# Stepwise replacements in a minibinder against a fibronectin type-III domain protein

The target is a fibronectin type-III domain-containing protein from Microbacter margulisiae.

Target sequence: MRKPKLVLSFVRLSIWEKIAYYRNVVAKMKDNTLFPTPDVPIADAEKKLDEFETAAQKARDGSTADTALMHQTEEETDAIFRKLAAYVERIADGDEAIILQAGFTLSKDPSPRKQPILMVEDGAMSGSVRLRRKAVTGSRSYIWQIIVGALPATEKDWVTLGVSTQVEYIAENLTIGTRYYFRSAAVTKDGTSAFCEPVSRIVQ

Starting binder sequence: SKEKREAIKQALQGELFKAVVSFLSSDLSDEEVKEIAKLTNELIKFGQKEEKELIEKIDDEEEAKKIFKEKLEEKVKELLQ

In silico complex, binder last:
Amino acid sequence: MRKPKLVLSFVRLSIWEKIAYYRNVVAKMKDNTLFPTPDVPIADAEKKLDEFETAAQKARDGSTADTALMHQTEEETDAIFRKLAAYVERIADGDEAIILQAGFTLSKDPSPRKQPILMVEDGAMSGSVRLRRKAVTGSRSYIWQIIVGALPATEKDWVTLGVSTQVEYIAENLTIGTRYYFRSAAVTKDGTSAFCEPVSRIVQ
Amino acid sequence: SKEKREAIKQALQGELFKAVVSFLSSDLSDEEVKEIAKLTNELIKFGQKEEKELIEKIDDEEEAKKIFKEKLEEKVKELLQ
């Protein structure tokens, strides 16, 4: 049986898929004892990713110069994440669990498309978003959390938004033009589930 | 003091989340689940308001945390009657 390898297919993702991919990698590698000495400090990777994301947002309706800056920061960001991938593959030495703990992709058979657990849409009014999530069997309620700006390194940074008995929650009074991250956990008779993977959205 | 305010905010949000989970984790009937969810949202609103006030008044993280925890415990008792 072939050993799984870390693959660099992420460099071919579309701009917004790529940004989401890199955010997940940063979140999983930051302050992770499995990865104590990455070739590029995670803080530096995160800073470059922020620059790339900002340039991508501006390029949406921007000039030729804005698009050029986006491409430049994309190339710089890709180079950093290639270095991180090489480091992770070196540490893992064929251990797929270690590769997955950094958030990188394996060369196994193409994984089936995962439906996201959480989806975030623009709400009916400016400054609002509609959160929807996959139902959990046996769930009695759902806890919804929010954070502004960037994915936090620790659980303590998340702010509790509210609770619902439905798989939907409306977050209101958010700052227009600001990026927020959202996550949710289900509450069952056996306790609170793990939080789903966070999803971000710039509020309109 | 921006770093201190952020640390206090994080500590108070941690206490709020613990209170919310404890409140929701009770062994509940189906009727009780709807009411508890409604009361939990009242607790969250109360906690967010108290957090803002404490951050402006208190510079010490442990003092703010102690006061906030006591206020949350009192609110829980009030909500449960």

Every structure and binding change described here is a computer prediction, not a measurement.

## Q10V/I44R

In binder helix 1, Q10 rests against target K156 and D157 and hydrogen-bonds to D157. In helix 2, I44 covers target T160 and G162. The predicted affinity conferred by Q10V/I44R falls far short of the starting design's.

The variant has no reliable bound position, so its contacts cannot be read. Valine cannot supply the hydrogen bond, and a long, charged arginine may fit poorly over the target strand, so either could be responsible. The starting design remains the current lead.

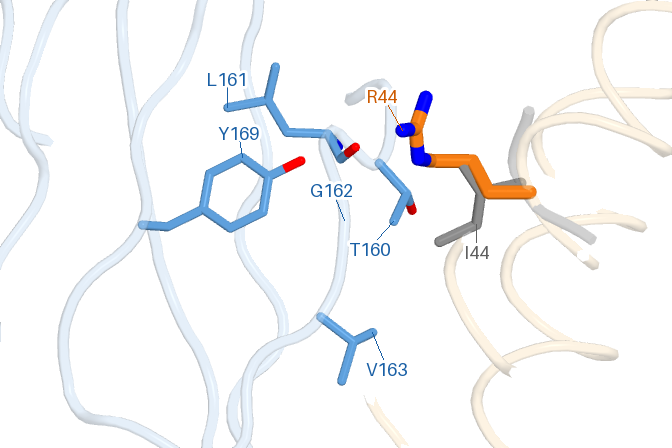
Binder I44R near target T160, G162 and V163, with the old side chain gray, the new one orange and target residues blue. Throughout, dashed lines are the polar contacts of just the one model drawn; the text goes by what most predictions agree on, which may be fewer bonds.

## Q13N/A37F

Binder Q13, in helix 1, touches target V159 and hydrogen-bonds to the T160 backbone, while A37, in helix 2, grazes target V163 and T165. This variant's engagement with the target is predicted to fade sharply.

Again no dependable complex emerges. Asparagine may be too short or phenylalanine too bulky, and the pair cannot tell us which. Neither is kept.

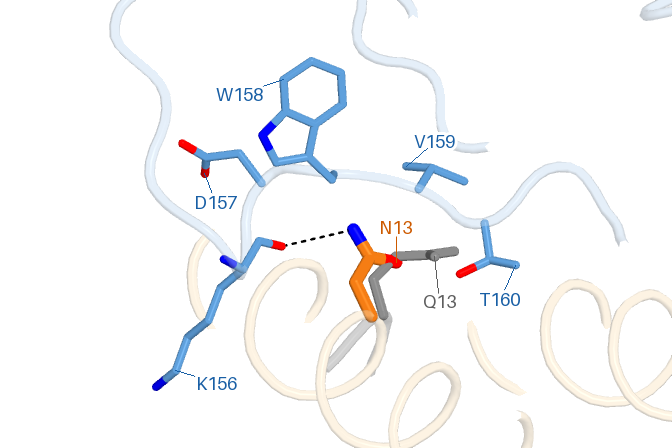
Binder Q13N beside target K156, V159 and T160.

## A37V

The small methyl group of binder A37, just within reach of target V163 and T165, gives way to a branched side chain. Incorporating A37V is expected to boost affinity.

V37 sits against target V163, S164 and T165, probably filling space that alanine leaves empty. This variant becomes the current lead.

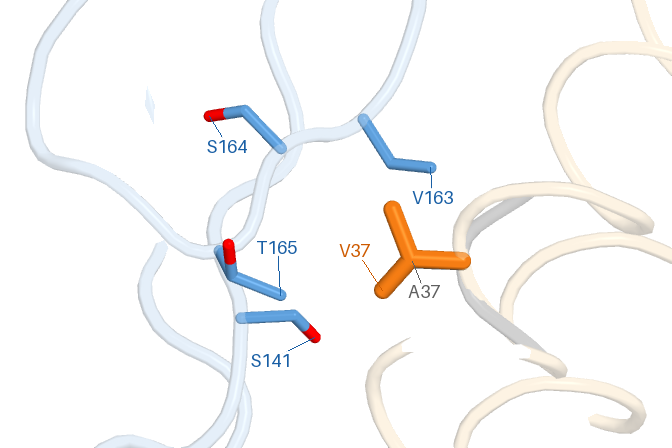
Binder A37V beside target V163, S164 and T165.

## V20A/L28H

Binder V20, in helix 1, brushes target I143 and V163, and loop residue L28 hydrogen-bonds through its backbone to target R140. When introduced into this binder, V20A/L28H has essentially no predicted effect on binding.

A20 makes no lasting contact, but valine had little to lose. H28 keeps the backbone bond, which needs no particular side chain. The current lead stays.

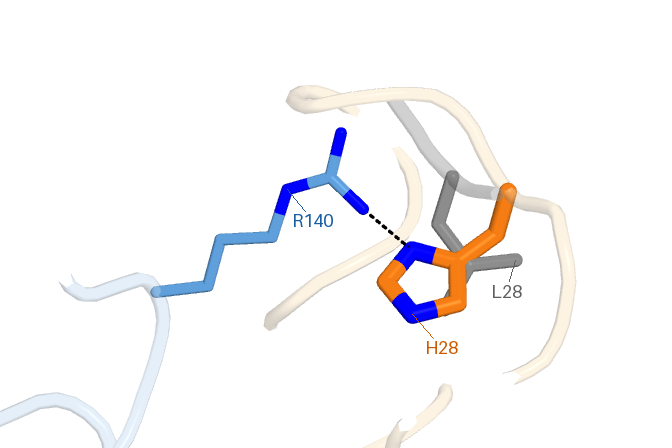
Binder L28H beside target R140.

## S25Q/V33Y

Binder S25, in helix 1, has no consistent partner on the target, while V33, in helix 2, leans on target R140. In silico, this variant's affinity improves over the current lead.

Q25 reaches target G191 and hydrogen-bonds to the T188 backbone. Y33 lies against target R140 and S141 and hydrogen-bonds to S141. Both longer side chains appear to bridge gaps, though their shares of the gain are not separated here. Both join A37V in the current lead.

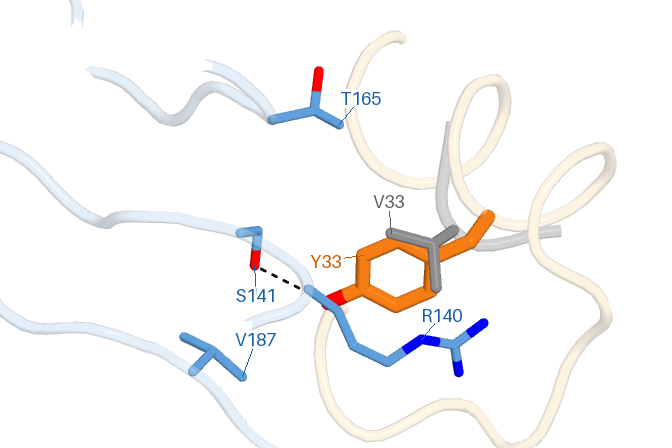
Binder V33Y beside target R140 and S141.

## Q13F/Q48G

Binder Q13 and Q48, from helices 1 and 2, both hydrogen-bond to the backbone of target T160, and Q13 also touches target V159. The computed affinity conferred by Q13F/Q48G trails that of the current lead by a wide margin.

F13 moves onto target K156, and G48 holds no contact. Elsewhere, binder V21 gains target T192 while binder Q25 loses target G191. Losing both bonds to the strand is a likely cause, and glycine may also loosen the helix. The pair is dropped.

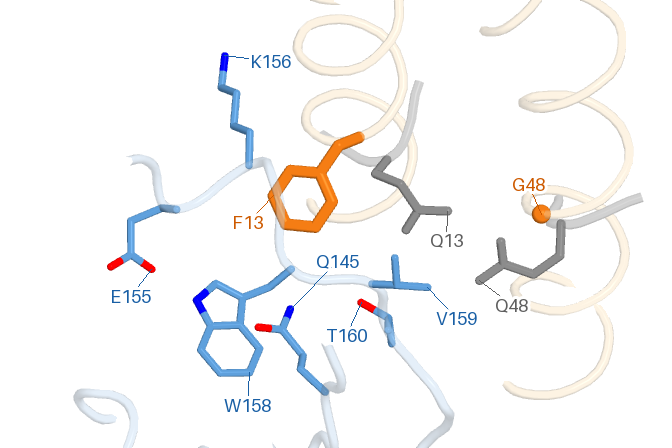
Binder Q13F/Q48G near target K156, V159 and T160.

## Y33A

This replacement removes the ring and hydroxyl with which binder Y33 engages target R140 and S141. The variant's engagement is predicted to weaken.

A33 only skims target R140 and T165, and the S141 bond is gone. As a lone change, this supports a contribution from the tyrosine itself, which stays.

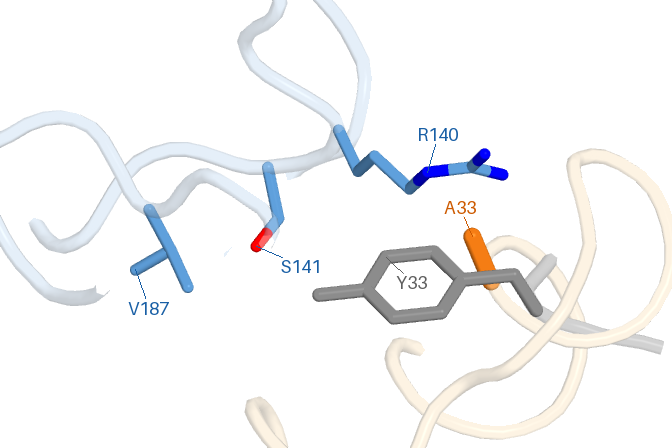
Binder Y33A beside target R140 and S141.

## L24F

Binder L24, in helix 1, nestles against a hydrophobic patch of target I143, V163 and V187. Incorporating L24F is predicted to reduce affinity.

F24 touches the same three residues, but other contacts shift. Binder S26 gains target K189, while binder Q25 and T40 lose target G191 and V163, respectively. The larger ring may nudge the helices out of their fit. L24 is retained.

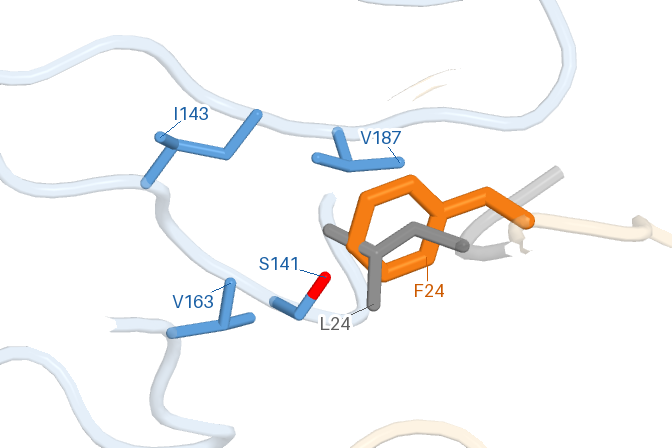
Binder L24F beside target I143, V163 and V187.

## Q13N/Y33E

Binder Q13 meets target V159 and the T160 backbone, and binder Y33 meets target R140 and S141. When introduced together, these replacements impair modelled binding.

N13 bonds to the backbone of target K156 instead. E33 forms a salt bridge with target R140 but gives up S141. Meanwhile binder D30 loses its own bridge to R140, and binder N41 its packing against target V163. The new charge thus seems to trade one salt bridge for another. Neither replacement is kept.

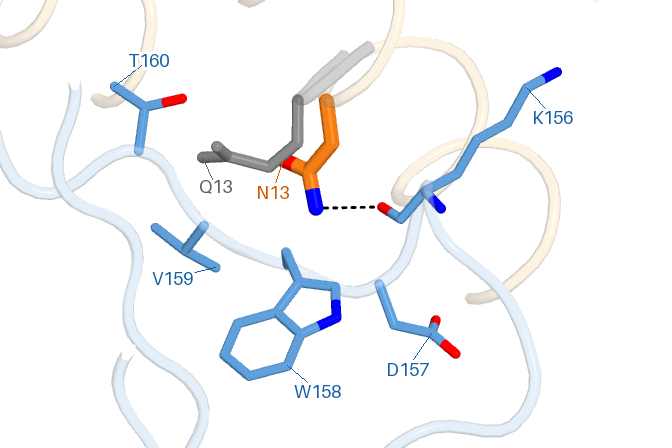
Binder Q13N near target K156, V159 and T160.

## K69R

Binder K69 lies in helix 3 and makes no sustained contact with the target. In silico, the K69R variant's affinity is on par with the current lead.

R69 finds no partner either, as suits a swap that preserves charge outside the interface. K69 stays.

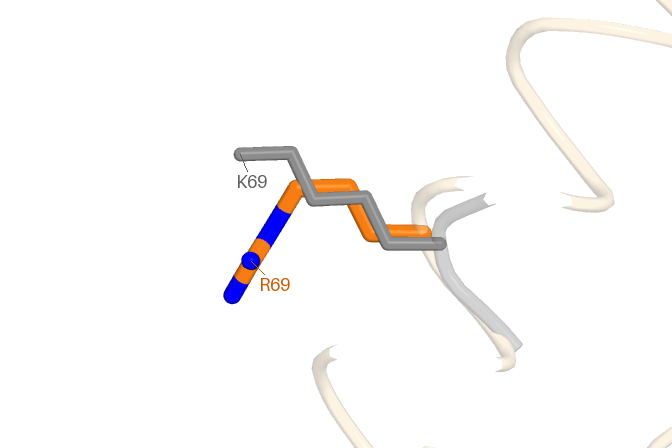
Binder K69R, with no target residue near enough to draw.

## Q13N

On its own, this replacement shortens the binder side chain that touches target V159 and bonds to the T160 backbone. The predicted affinity conferred by Q13N roughly equals that of the current lead.

N13 bonds to the backbone of target K156, which may compensate. This points to Y33E as the main liability in Q13N/Y33E. It also casts suspicion on A37F in Q13N/A37F, less firmly because that background differs. Q13 is retained.

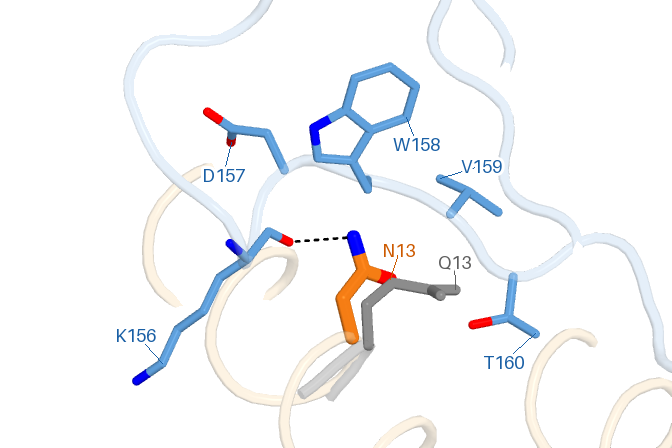
Binder Q13N with target residues K156 through T160.

## F17S

Binder F17, in helix 1, lies against target I143 and F195. The F17S variant's engagement with the target is expected to fade.

S17 leaves that hydrophobic pair and only grazes target Q145 and T160. Binder Q13 also shifts from target V159 and T160 to the K156 backbone, and binder N41 loses its packing against target V163. A small polar group probably cannot cover this surface, so F17 stays.

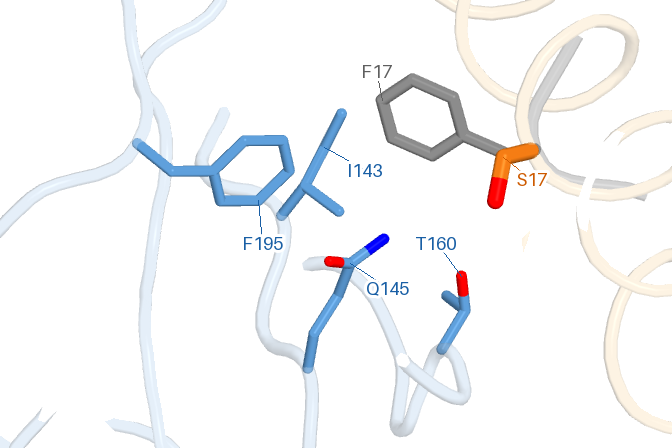
Binder F17S near target I143, Q145, T160 and F195.

## F17L/S29N

Binder F17 covers target I143 and F195, while loop residue S29 brushes target R140. Incorporating F17L/S29N is predicted to leave affinity about the same.

L17 keeps both hydrophobic contacts, and N29 remains marginal. Position 17 therefore seems to need nonpolar bulk more than an aromatic ring. The current lead is unchanged.

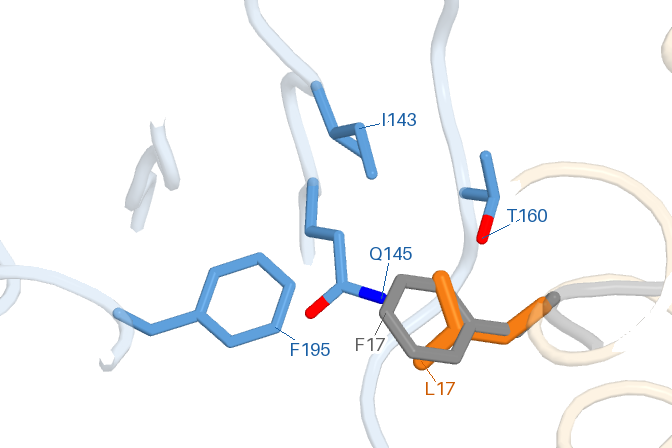
Binder F17L beside target I143 and F195.

## V21Q/F46Y

Binder V21, in helix 1, lightly touches target I143 and T192, and F46, in helix 2, has no regular target partner. When introduced into this binder, V21Q/F46Y has no appreciable effect on computed binding.

Q21 gains a hydrogen bond to target T192, while Y46 stays out of contact. The new bond may merely replace one with water. Neither replacement is carried forward.

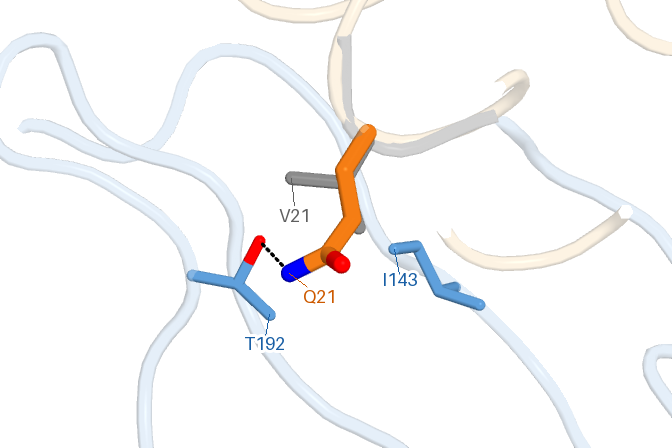
Binder V21Q beside target I143 and T192.

## F17Q/S26K

Binder F17 rests on target I143 and F195, and loop residue S26 just reaches target R140. In silico, this variant's affinity declines relative to the current lead.

Q17 leaves the hydrophobic pair and hydrogen-bonds to target T160, while K26 still only brushes target R140. Binder Q13 loses its T160 bond, and binder T40 loses target V163. Lost nonpolar packing would fit the other variants at position 17, though repulsion between K26 and R140 may contribute. The pair is dropped.

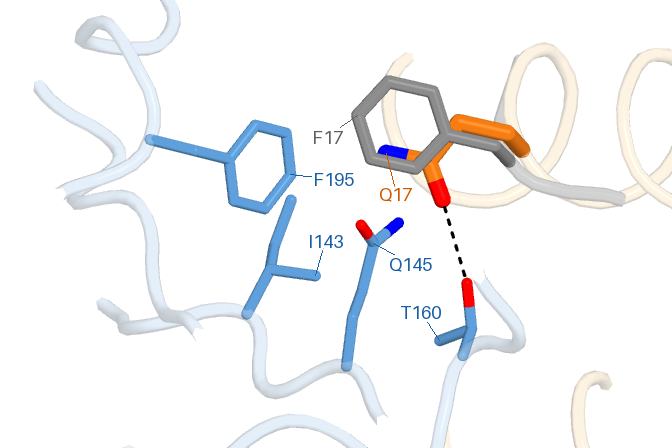
Binder F17Q near target I143, T160 and F195.

## Y33W/N41F

Binder Y33 engages target R140 and S141. Further along helix 2, N41 touches target V163 and hydrogen-bonds to its backbone. The predicted affinity conferred by Y33W/N41F lies far below that of the current lead.

W33 keeps only target R140, and F41 makes no stable contact. Although binder F17 gains target Q145, binder Q13 loses its bond to target T160, and binder L28 and D30 lose theirs to target R140. The bulkier pair probably disrupts several polar anchors at once, but neither replacement can be singled out, and neither is kept.

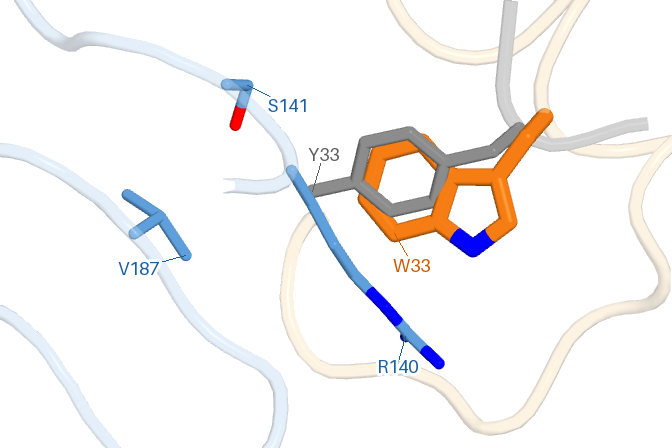
Binder Y33W beside target R140 and S141.

## The final design and what the target favors

The best design overall is S25Q/V33Y/A37V, predicted to bind far better than the start, with a confidently modelled interface.

Final binder sequence: SKEKREAIKQALQGELFKAVVSFLQSDLSDEEYKEIVKLTNELIKFGQKEEKELIEKIDDEEEAKKIFKEKLEEKVKELLQ

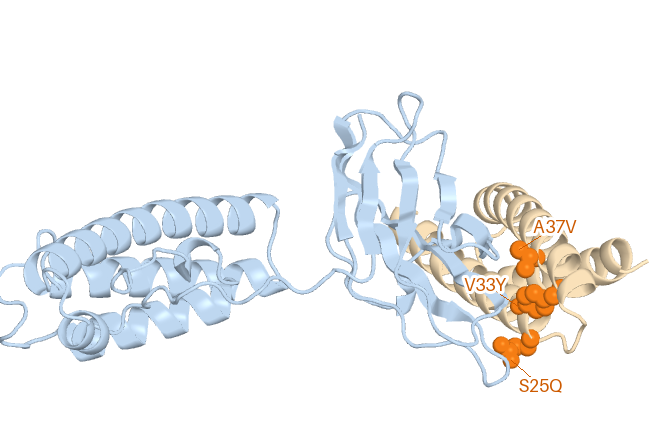
The whole final complex, with the target pale blue, the binder pale orange and the S25Q/V33Y/A37V side chains as orange spheres.

The predictions favor a hydrophobic center with well-matched side chains. Binder position 17 takes phenylalanine or leucine against target I143 and F195. Position 24 prefers leucine to phenylalanine against target I143, V163 and V187, and position 37 prefers valine to alanine along target V163 to T165. Binder T40 and I44 extend the packing, though neither is varied alone.

Around that center, they favor polar groups that reach the target's backbone and nearby side chains. Binder amides at 13, 25, 41 and 48 bond to the target backbone, with glutamine or asparagine serving at 13, and binder Q10 bonds to target D157. The evidence at 10, 25, 41 and 48 comes only from paired replacements. Tyrosine at 33 suits target R140 and S141, alongside the bonds that binder D30 and the L28 backbone make to R140.

The predictions argue against polar residues at 17, extra bulk at 24, alanine or glutamate at 33, and combinations that strip away the hydrogen-bonding amides. They also suggest that an added hydrogen bond or salt bridge need not help, especially when it displaces an existing one.